Student: The target is a galectin from Diprotodontia, possibly a single domain: MPQNMYIQELDLHHGALIKIKGDILPNASVFKINLGKDQQKLGFHYNARFNYYGDLHTIICNDLSEARWGTEQRERNFPYVKGTTVEICISFEETAYKVTTHDGYEFTFPNRLQLEKLEFASFQGDFNVRKVDFD

The starting nanobody, numbered sequentially along its chain, is: QVQLVESGGGLVQAGGSLRLSCTASGRTDDIEFIAWFRQAPGKEREFLATVYFLTGSTYYMDSVKGRFTISRDKGKNTVYLQMDSLKPEDTAVYYCTASDYFTPSKNYWGQGTQVTVSS

In silico complex, binder last:
Amino acid sequence: MPQNMYIQELDLHHGALIKIKGDILPNASVFKINLGKDQQKLGFHYNARFNYYGDLHTIICNDLSEARWGTEQRERNFPYVKGTTVEICISFEETAYKVTTHDGYEFTFPNRLQLEKLEFASFQGDFNVRKVDFD
Amino acid sequence: QVQLVESGGGLVQAGGSLRLSCTASGRTDDIEFIAWFRQAPGKEREFLATVYFLTGSTYYMDSVKGRFTISRDKGKNTVYLQMDSLKPEDTAVYYCTASDYFTPSKNYWGQGTQVTVSS
């Protein structure tokens, strides 16, 4: 069963670091992390697909505003193994979200919606969150 | 792998009402939200309203708030847009779109239904 965790009324500004530690389920197909204003306005959508509707070992990033998804950014590096514990670090910068994973790989997704503040986060899918730190 | 069919459009006089339907088929178990948009001639598609399947939460564009109501028939994978107090400015092709709970990086669209509001 997918795990759903929603955090509201966050007050994260540029320079904030979000550190997520969690367990990938042994039978995982997909998990996602959302950051934004609310569920209607997501400045950063991070979607890890192990095998989901034809996407194999693919990270897909996007944004959402007014029920419309933007242009996908697909990342070829897939550091996740089913049934393991992982740490994901997301830095909220003025112009981009910077993602660093345990393997040292780092990439950015542009802050296309130009959010100045993150007020909402969600963690969903085949990923059991152990800890989320906001700095 | 979600297909959407809009229906219920037609010709109506100003001040009248219509109810549009958006019926989803295919892989519908993981739909996260369905939303309504419209496109008037020469204009871009305009967001109107969203309903989220898990929570039932709804969101509306200010210009239609109070006149339009989005709702869901849970048993039929059908979402409705009840449009009351229609104005000539509401004349457009109305589209529904869906987003999957785990593949939200892509919208699925229907073919649209024409609504014409006469003076």

Tutor: All structures and binding effects here come from computer modelling, not measurement.

Student: Is p.Arg27Trp with p.Pro104Leu a predicted improvement or regression over the starting design?

Tutor: Neither; it performs on par. In CDR1, tryptophan gives up arginine's hydrogen bond to target Tyr53, while in CDR3, leucine loses proline's packing against target His45 and Trp69. New hydrogen bonds from binder Thr28, Asp29 and Thr103 may compensate. The start remains the incumbent.

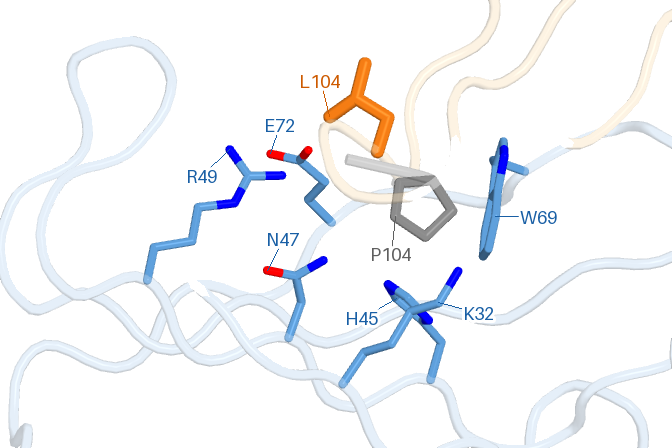
Substitution p.Pro104Leu near target His45, Arg49 and Trp69, with the old side chain gray, the new orange and target residues blue. In every panel, a dashed line is a polar contact in that particular model; the text goes by what most predictions agree on, which may be fewer bonds.

Student: Do p.Asp30Tyr, p.Tyr52Phe and p.Pro104Arg favour binding or disfavour it?

Tutor: Neither, the predictions suggest, so the incumbent stays. Binder position 30 remains peripheral. In CDR2, Phe52 still rests against target Gln39 and Gln40 but cannot hydrogen-bond to them, and binder Arg104 only grazes target Trp69. These lost contacts don't explain the tie.

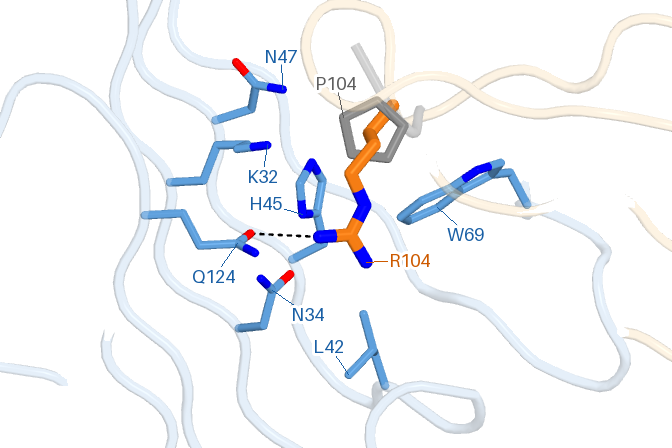
Substitution p.Pro104Arg near target His45, Asn47 and Trp69.

Student: Does the p.Ser57Asn, p.Tyr101Leu variant lose affinity?

Tutor: No, it gains predicted affinity and becomes the incumbent. In CDR2, the longer asparagine hydrogen-bonds to target Gln39, which serine hardly reached, though binder Tyr59 loses its own bond there. In CDR3, Leu101 drops tyrosine's hydrogen bonds to target Asn4 and Gln124 but keeps the backbone bond to target Lys32. Either substitution could be responsible.

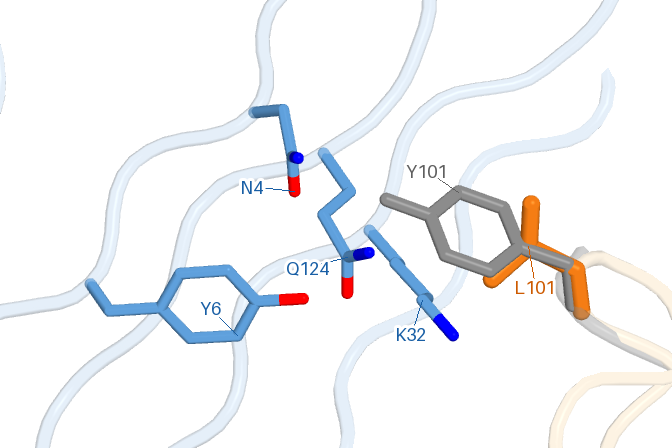
Substitution p.Tyr101Leu near target Asn4, Lys32 and Gln124.

Student: Is p.Leu54Ile with p.Lys106Tyr an improvement or a regression?

Tutor: A predicted regression, so neither is kept. Binder position 54 skims target Tyr6 before and after, as binder position 106 does target Trp69. The cost may be indirect: binder Phe102 loses its backbone hydrogen bond to target Asn47 and its packing against target Gln124.

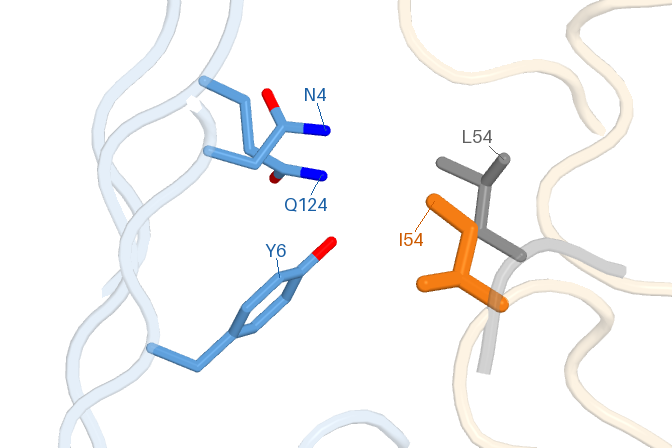
Substitution p.Leu54Ile near target Asn4, Tyr6 and Gln124.

Student: Do p.Glu32Asp, p.Thr55Pro and p.Pro104Asp favour binding?

Tutor: They disfavour it in the model. In CDR1, the shorter Asp32 loses the salt bridge to target Lys32, and in CDR2, Pro55 loses threonine's contacts with target Tyr6 and Gln39. Binder Asp104 takes over the bridge and hydrogen-bonds to target His45 and Asn47, apparently without making up the deficit.

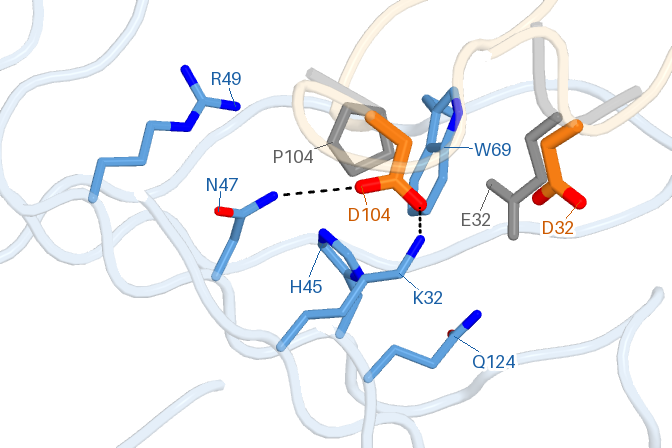
Substitutions p.Pro104Asp and p.Glu32Asp near target Lys32, His45 and Asn47.

Student: Does the p.Arg27Gln, p.Asn107Phe variant lose affinity?

Tutor: Yes, predicted affinity falls. Binder Gln27 lets go of target Tyr53. In CDR3, Phe107 lies against target Ala67, Arg68 and Trp69, but its ring cannot reproduce asparagine's hydrogen bonds to that loop's backbone. Either loss might matter.

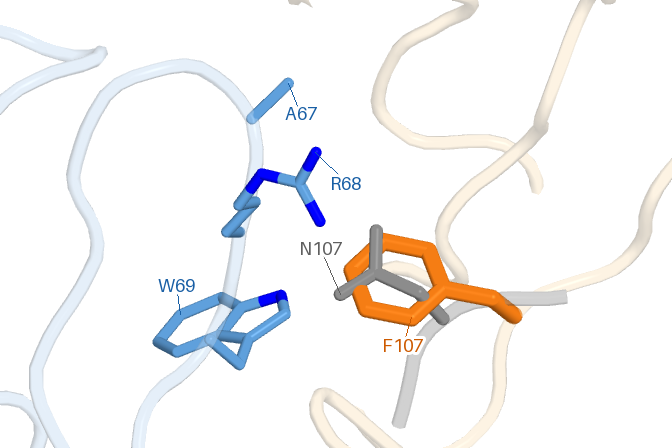
Substitution p.Asn107Phe near target Ala67, Arg68 and Trp69.

Student: Is combining p.Asp30Glu, p.Tyr52Phe and p.Thr103Asp an improvement or a regression?

Tutor: A predicted improvement, and all three join the incumbent. In CDR1, the longer Glu30 reaches target Tyr53 with a hydrogen bond. Binder Phe52 keeps its packing against target Gln39 and Gln40 without the hydroxyl. In CDR3, Asp103 turns threonine's simple contact with target Arg49 into a salt bridge, despite the like charge of target Glu72 nearby. That pairing plausibly helps, though it isn't isolated.

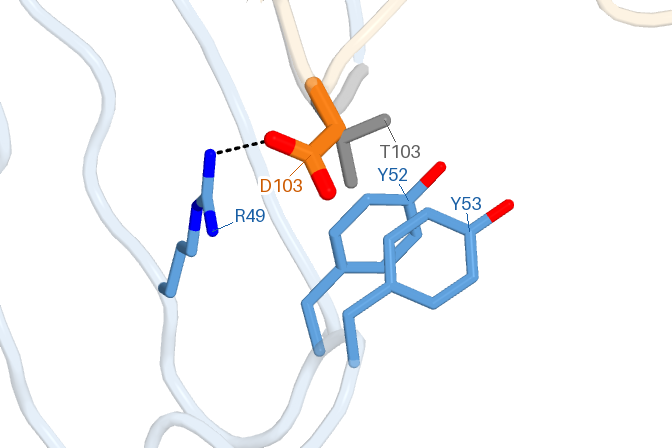
Substitution p.Thr103Asp near target Arg49, Tyr52 and Tyr53.

Student: Do p.Asp100Leu and p.Phe102Tyr favour binding or disfavour it?

Tutor: Neither, as modelled, and the incumbent stands. Both lie in CDR3, where position 100 goes from marginal contact to nothing steady. Binder Tyr102 preserves phenylalanine's packing among target Val30, Lys32, Tyr52, Gln124 and Gly125, adding a hydrogen bond to the Gly125 backbone while losing the one to target Asn47. The site seems to accept either ring.

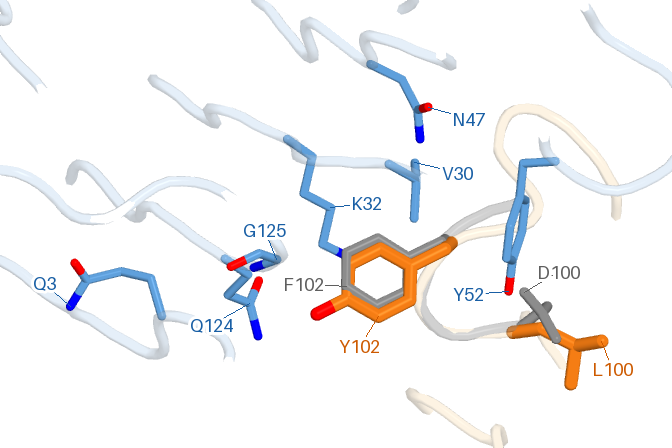
Substitutions p.Phe102Tyr and p.Asp100Leu near target Val30, Lys32, Tyr52 and Gly125.

Student: Does the p.Phe52Tyr, p.Leu54Ile variant lose affinity?

Tutor: Yes, it is expected to. Binder Tyr52 regains its hydrogen bond to the backbone of target Gln39, but binder Thr55, Tyr59 and Met61 lose packing against target Gln39, Asp38 and Glu66, respectively. Binder Ile54 is as peripheral as leucine, yet this is its second regression, so we can't simply blame the hydroxyl.

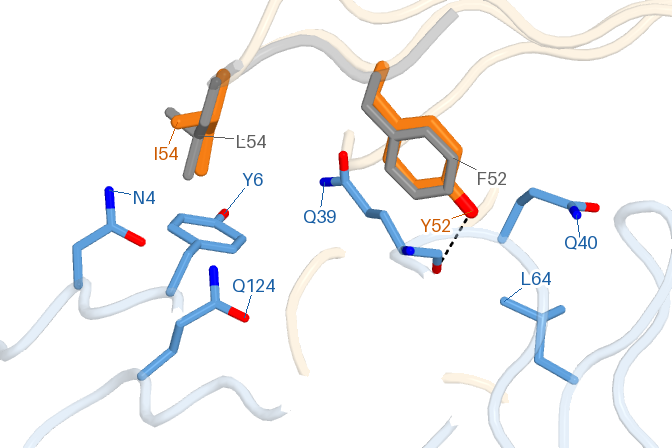
Substitutions p.Phe52Tyr and p.Leu54Ile near target Tyr6, Gln39 and Gln40.

Student: Is combining p.Phe52Leu, p.Tyr59Phe and p.Phe102Trp an improvement or a regression?

Tutor: A large predicted regression, with the nanobody shifting on the target. Both substituted CDR2 residues lose their packing against target Gln39. Binder Trp102 stays against target Tyr52 but leaves the rest of phenylalanine's site, perhaps because its double ring is too bulky.

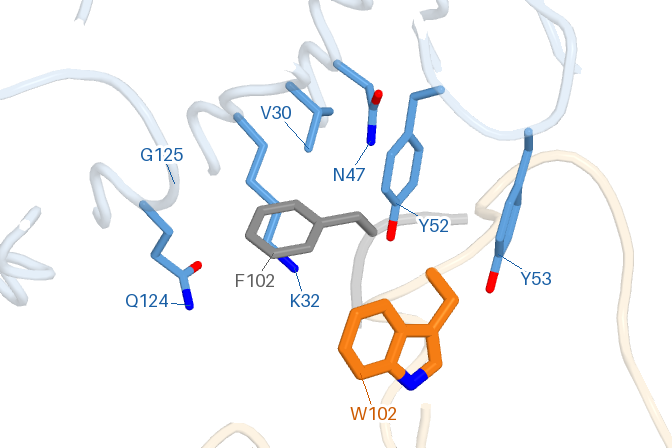
Substitution p.Phe102Trp near target Val30, Lys32, Tyr52 and Gln124.

Student: Do p.Phe102Met and p.Ser105Lys favour binding?

Tutor: They strongly disfavour it, by prediction. Binder Met102 retains target Val30 and Tyr52 but loses Lys32, Gln124 and Gly125, suggesting that a flexible chain fills this site less well than a flat ring. Binder Lys105 leans on target Glu72, which serine only brushed, but brings positive charge close to target Arg74.

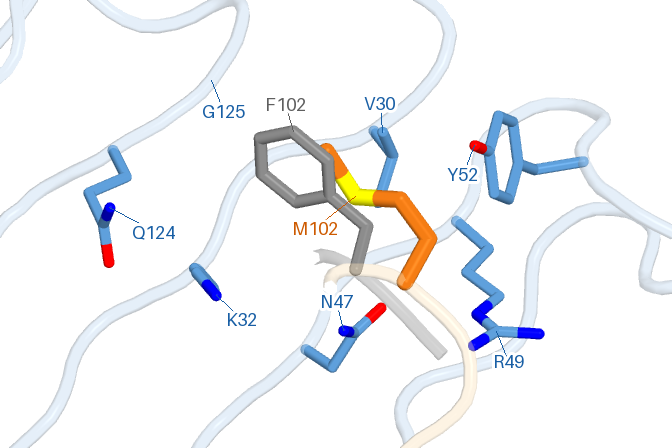
Substitution p.Phe102Met near target Val30, Lys32, Tyr52 and Gln124.

Student: Does the p.Pro104Trp, p.Asn107Met variant lose affinity?

Tutor: Yes, modelled affinity drops. Binder Trp104 extends proline's contact with target Trp69 to His45, Ile60, Asn62 and Glu72, and binder Met107 settles more closely against target Trp69 than asparagine does. The added contacts don't explain the loss.

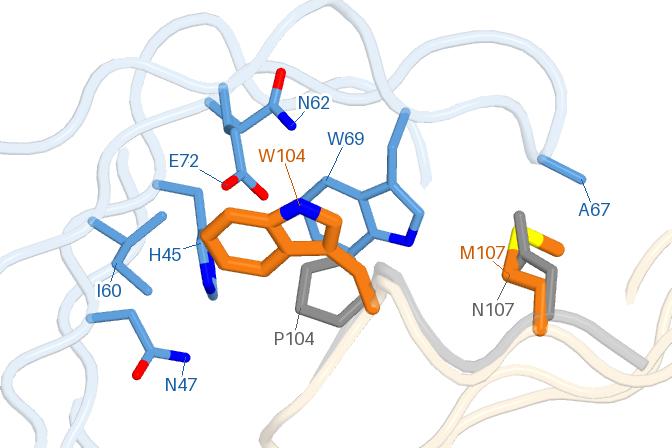
Substitutions p.Pro104Trp and p.Asn107Met near target His45, Ile60, Trp69 and Glu72.

Student: Is p.Tyr59Val with p.Pro104Ile an improvement or a regression?

Tutor: A steep regression in predicted binding. Binder Tyr59 spans target Asp38, Gln39 and Gln40, whereas the small valine reaches only Gln40. Binder Ile104 adds packing against target His45 and Ile60, which apparently can't make up for it, and may carry a cost of its own.

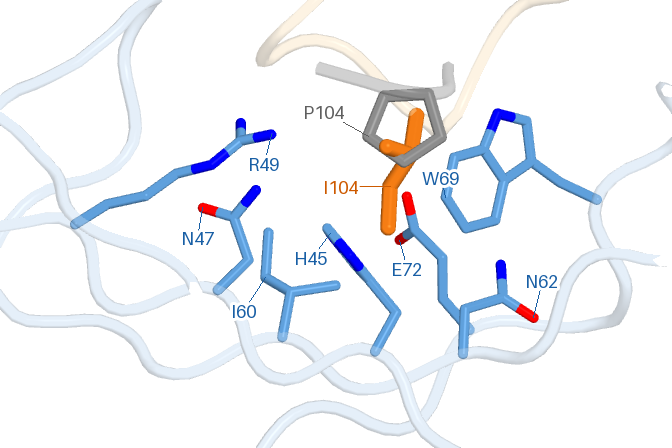
Substitution p.Pro104Ile near target His45, Ile60 and Trp69.

Student: Do p.Ser99Asp, p.Asp103Val and p.Pro104Met favour binding?

Tutor: They are predicted to disfavour it heavily. In CDR3, Asp99 loses serine's hydrogen bond to target Trp69, and uncharged Val103 forfeits the salt bridge to target Arg49. Binder Met104 gains target His45 and Ile60, but this greasy contact seems a poor exchange for those polar ones.

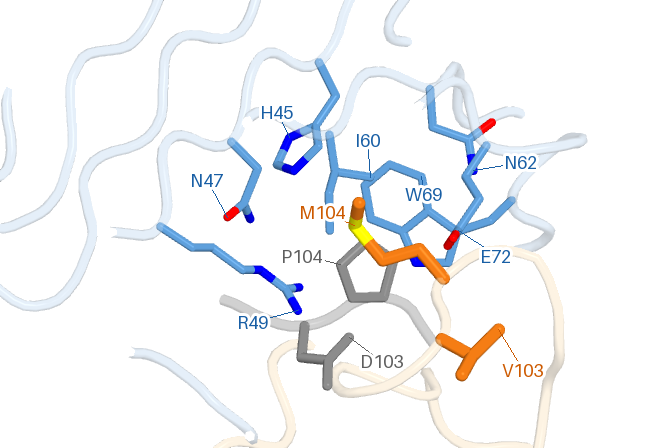
Substitutions p.Pro104Met and p.Asp103Val near target His45, Arg49 and Trp69.

Student: Does the p.Glu30Trp, p.Phe33Val, p.Leu54Ser variant lose affinity?

Tutor: Yes, predicted affinity falls sharply, and the nanobody can't be placed reliably enough to read new contacts. The substitutions remove the glutamate that bonds to target Tyr53, the CDR1 ring covering target Leu64 and Ala67, and a peripheral leucine. Their shares of the loss are unknown.

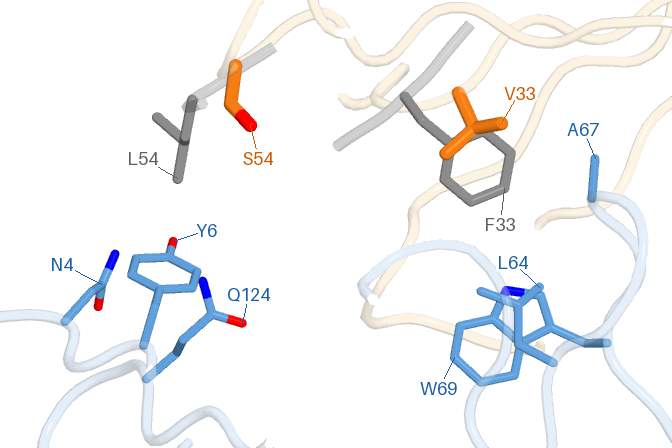
Substitutions p.Phe33Val and p.Leu54Ser near target Tyr6, Leu64 and Ala67.

Student: Is p.Leu54Asn with p.Tyr59Leu an improvement or a regression?

Tutor: A large regression in the model. Binder Asn54 gains a hydrogen bond to target Gln39, but binder Leu59, like valine, keeps only target Gln40. Every variant replacing binder Tyr59 loses that position's packing against target Gln39 and fares much worse, which suggests the whole tyrosine matters, although other substitutions always accompany it.

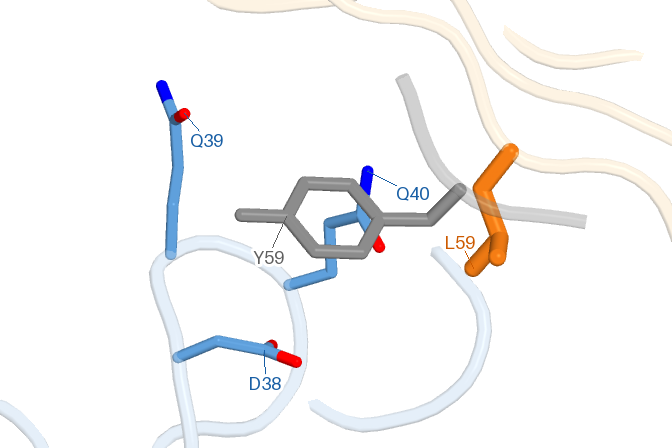
Substitution p.Tyr59Leu near target Asp38, Gln39 and Gln40.

Student: Which design is best overall?

Tutor: The incumbent carrying p.Asp30Glu, p.Tyr52Phe, p.Ser57Asn, p.Tyr101Leu and p.Thr103Asp. It has a confidently modelled interface and far better predicted binding than the start: QVQLVESGGGLVQAGGSLRLSCTASGRTDEIEFIAWFRQAPGKEREFLATVFFLTGNTYYMDSVKGRFTISRDKGKNTVYLQMDSLKPEDTAVYYCTASDLFDPSKNYWGQGTQVTVSS

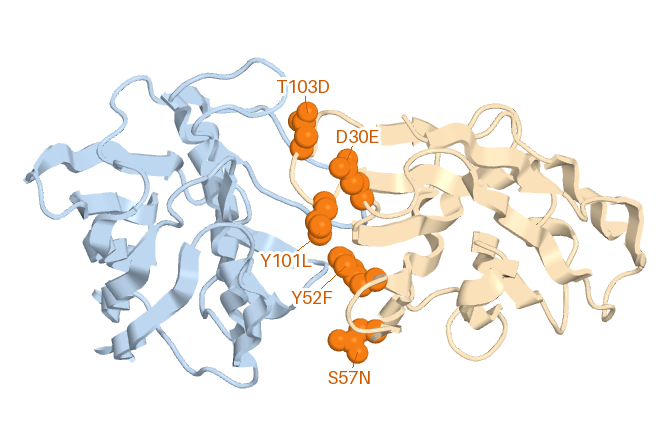
The final complex, with the target pale blue, the binder pale orange and side chains that differ from the start as orange spheres.

Student: What does this target want from a binder?

Tutor: The predictions favour phenylalanine or tyrosine at binder position 102, between target Val30, Lys32, Tyr52 and Gln124. Around target Asp38 to Gln40, they favour binder Phe52 and Tyr59 for packing, with Thr55 and Asn57 for hydrogen bonds. Acidic binder side chains suit three spots: Glu32 at target Lys32, Asp103 at target Arg49 and Glu30 at target Tyr53. Binder Phe33, Phe37 and Phe47 cover the target loop around Ala67, while binder Ser99 and Pro104 meet target Trp69.

They argue against tryptophan or methionine at binder position 102, replacing binder Tyr59 or Leu54, and removing the salt bridges. Extra bulk at binder position 104 never comes with a predicted gain. Since substitutions always arrive in groups, these preferences remain inferences.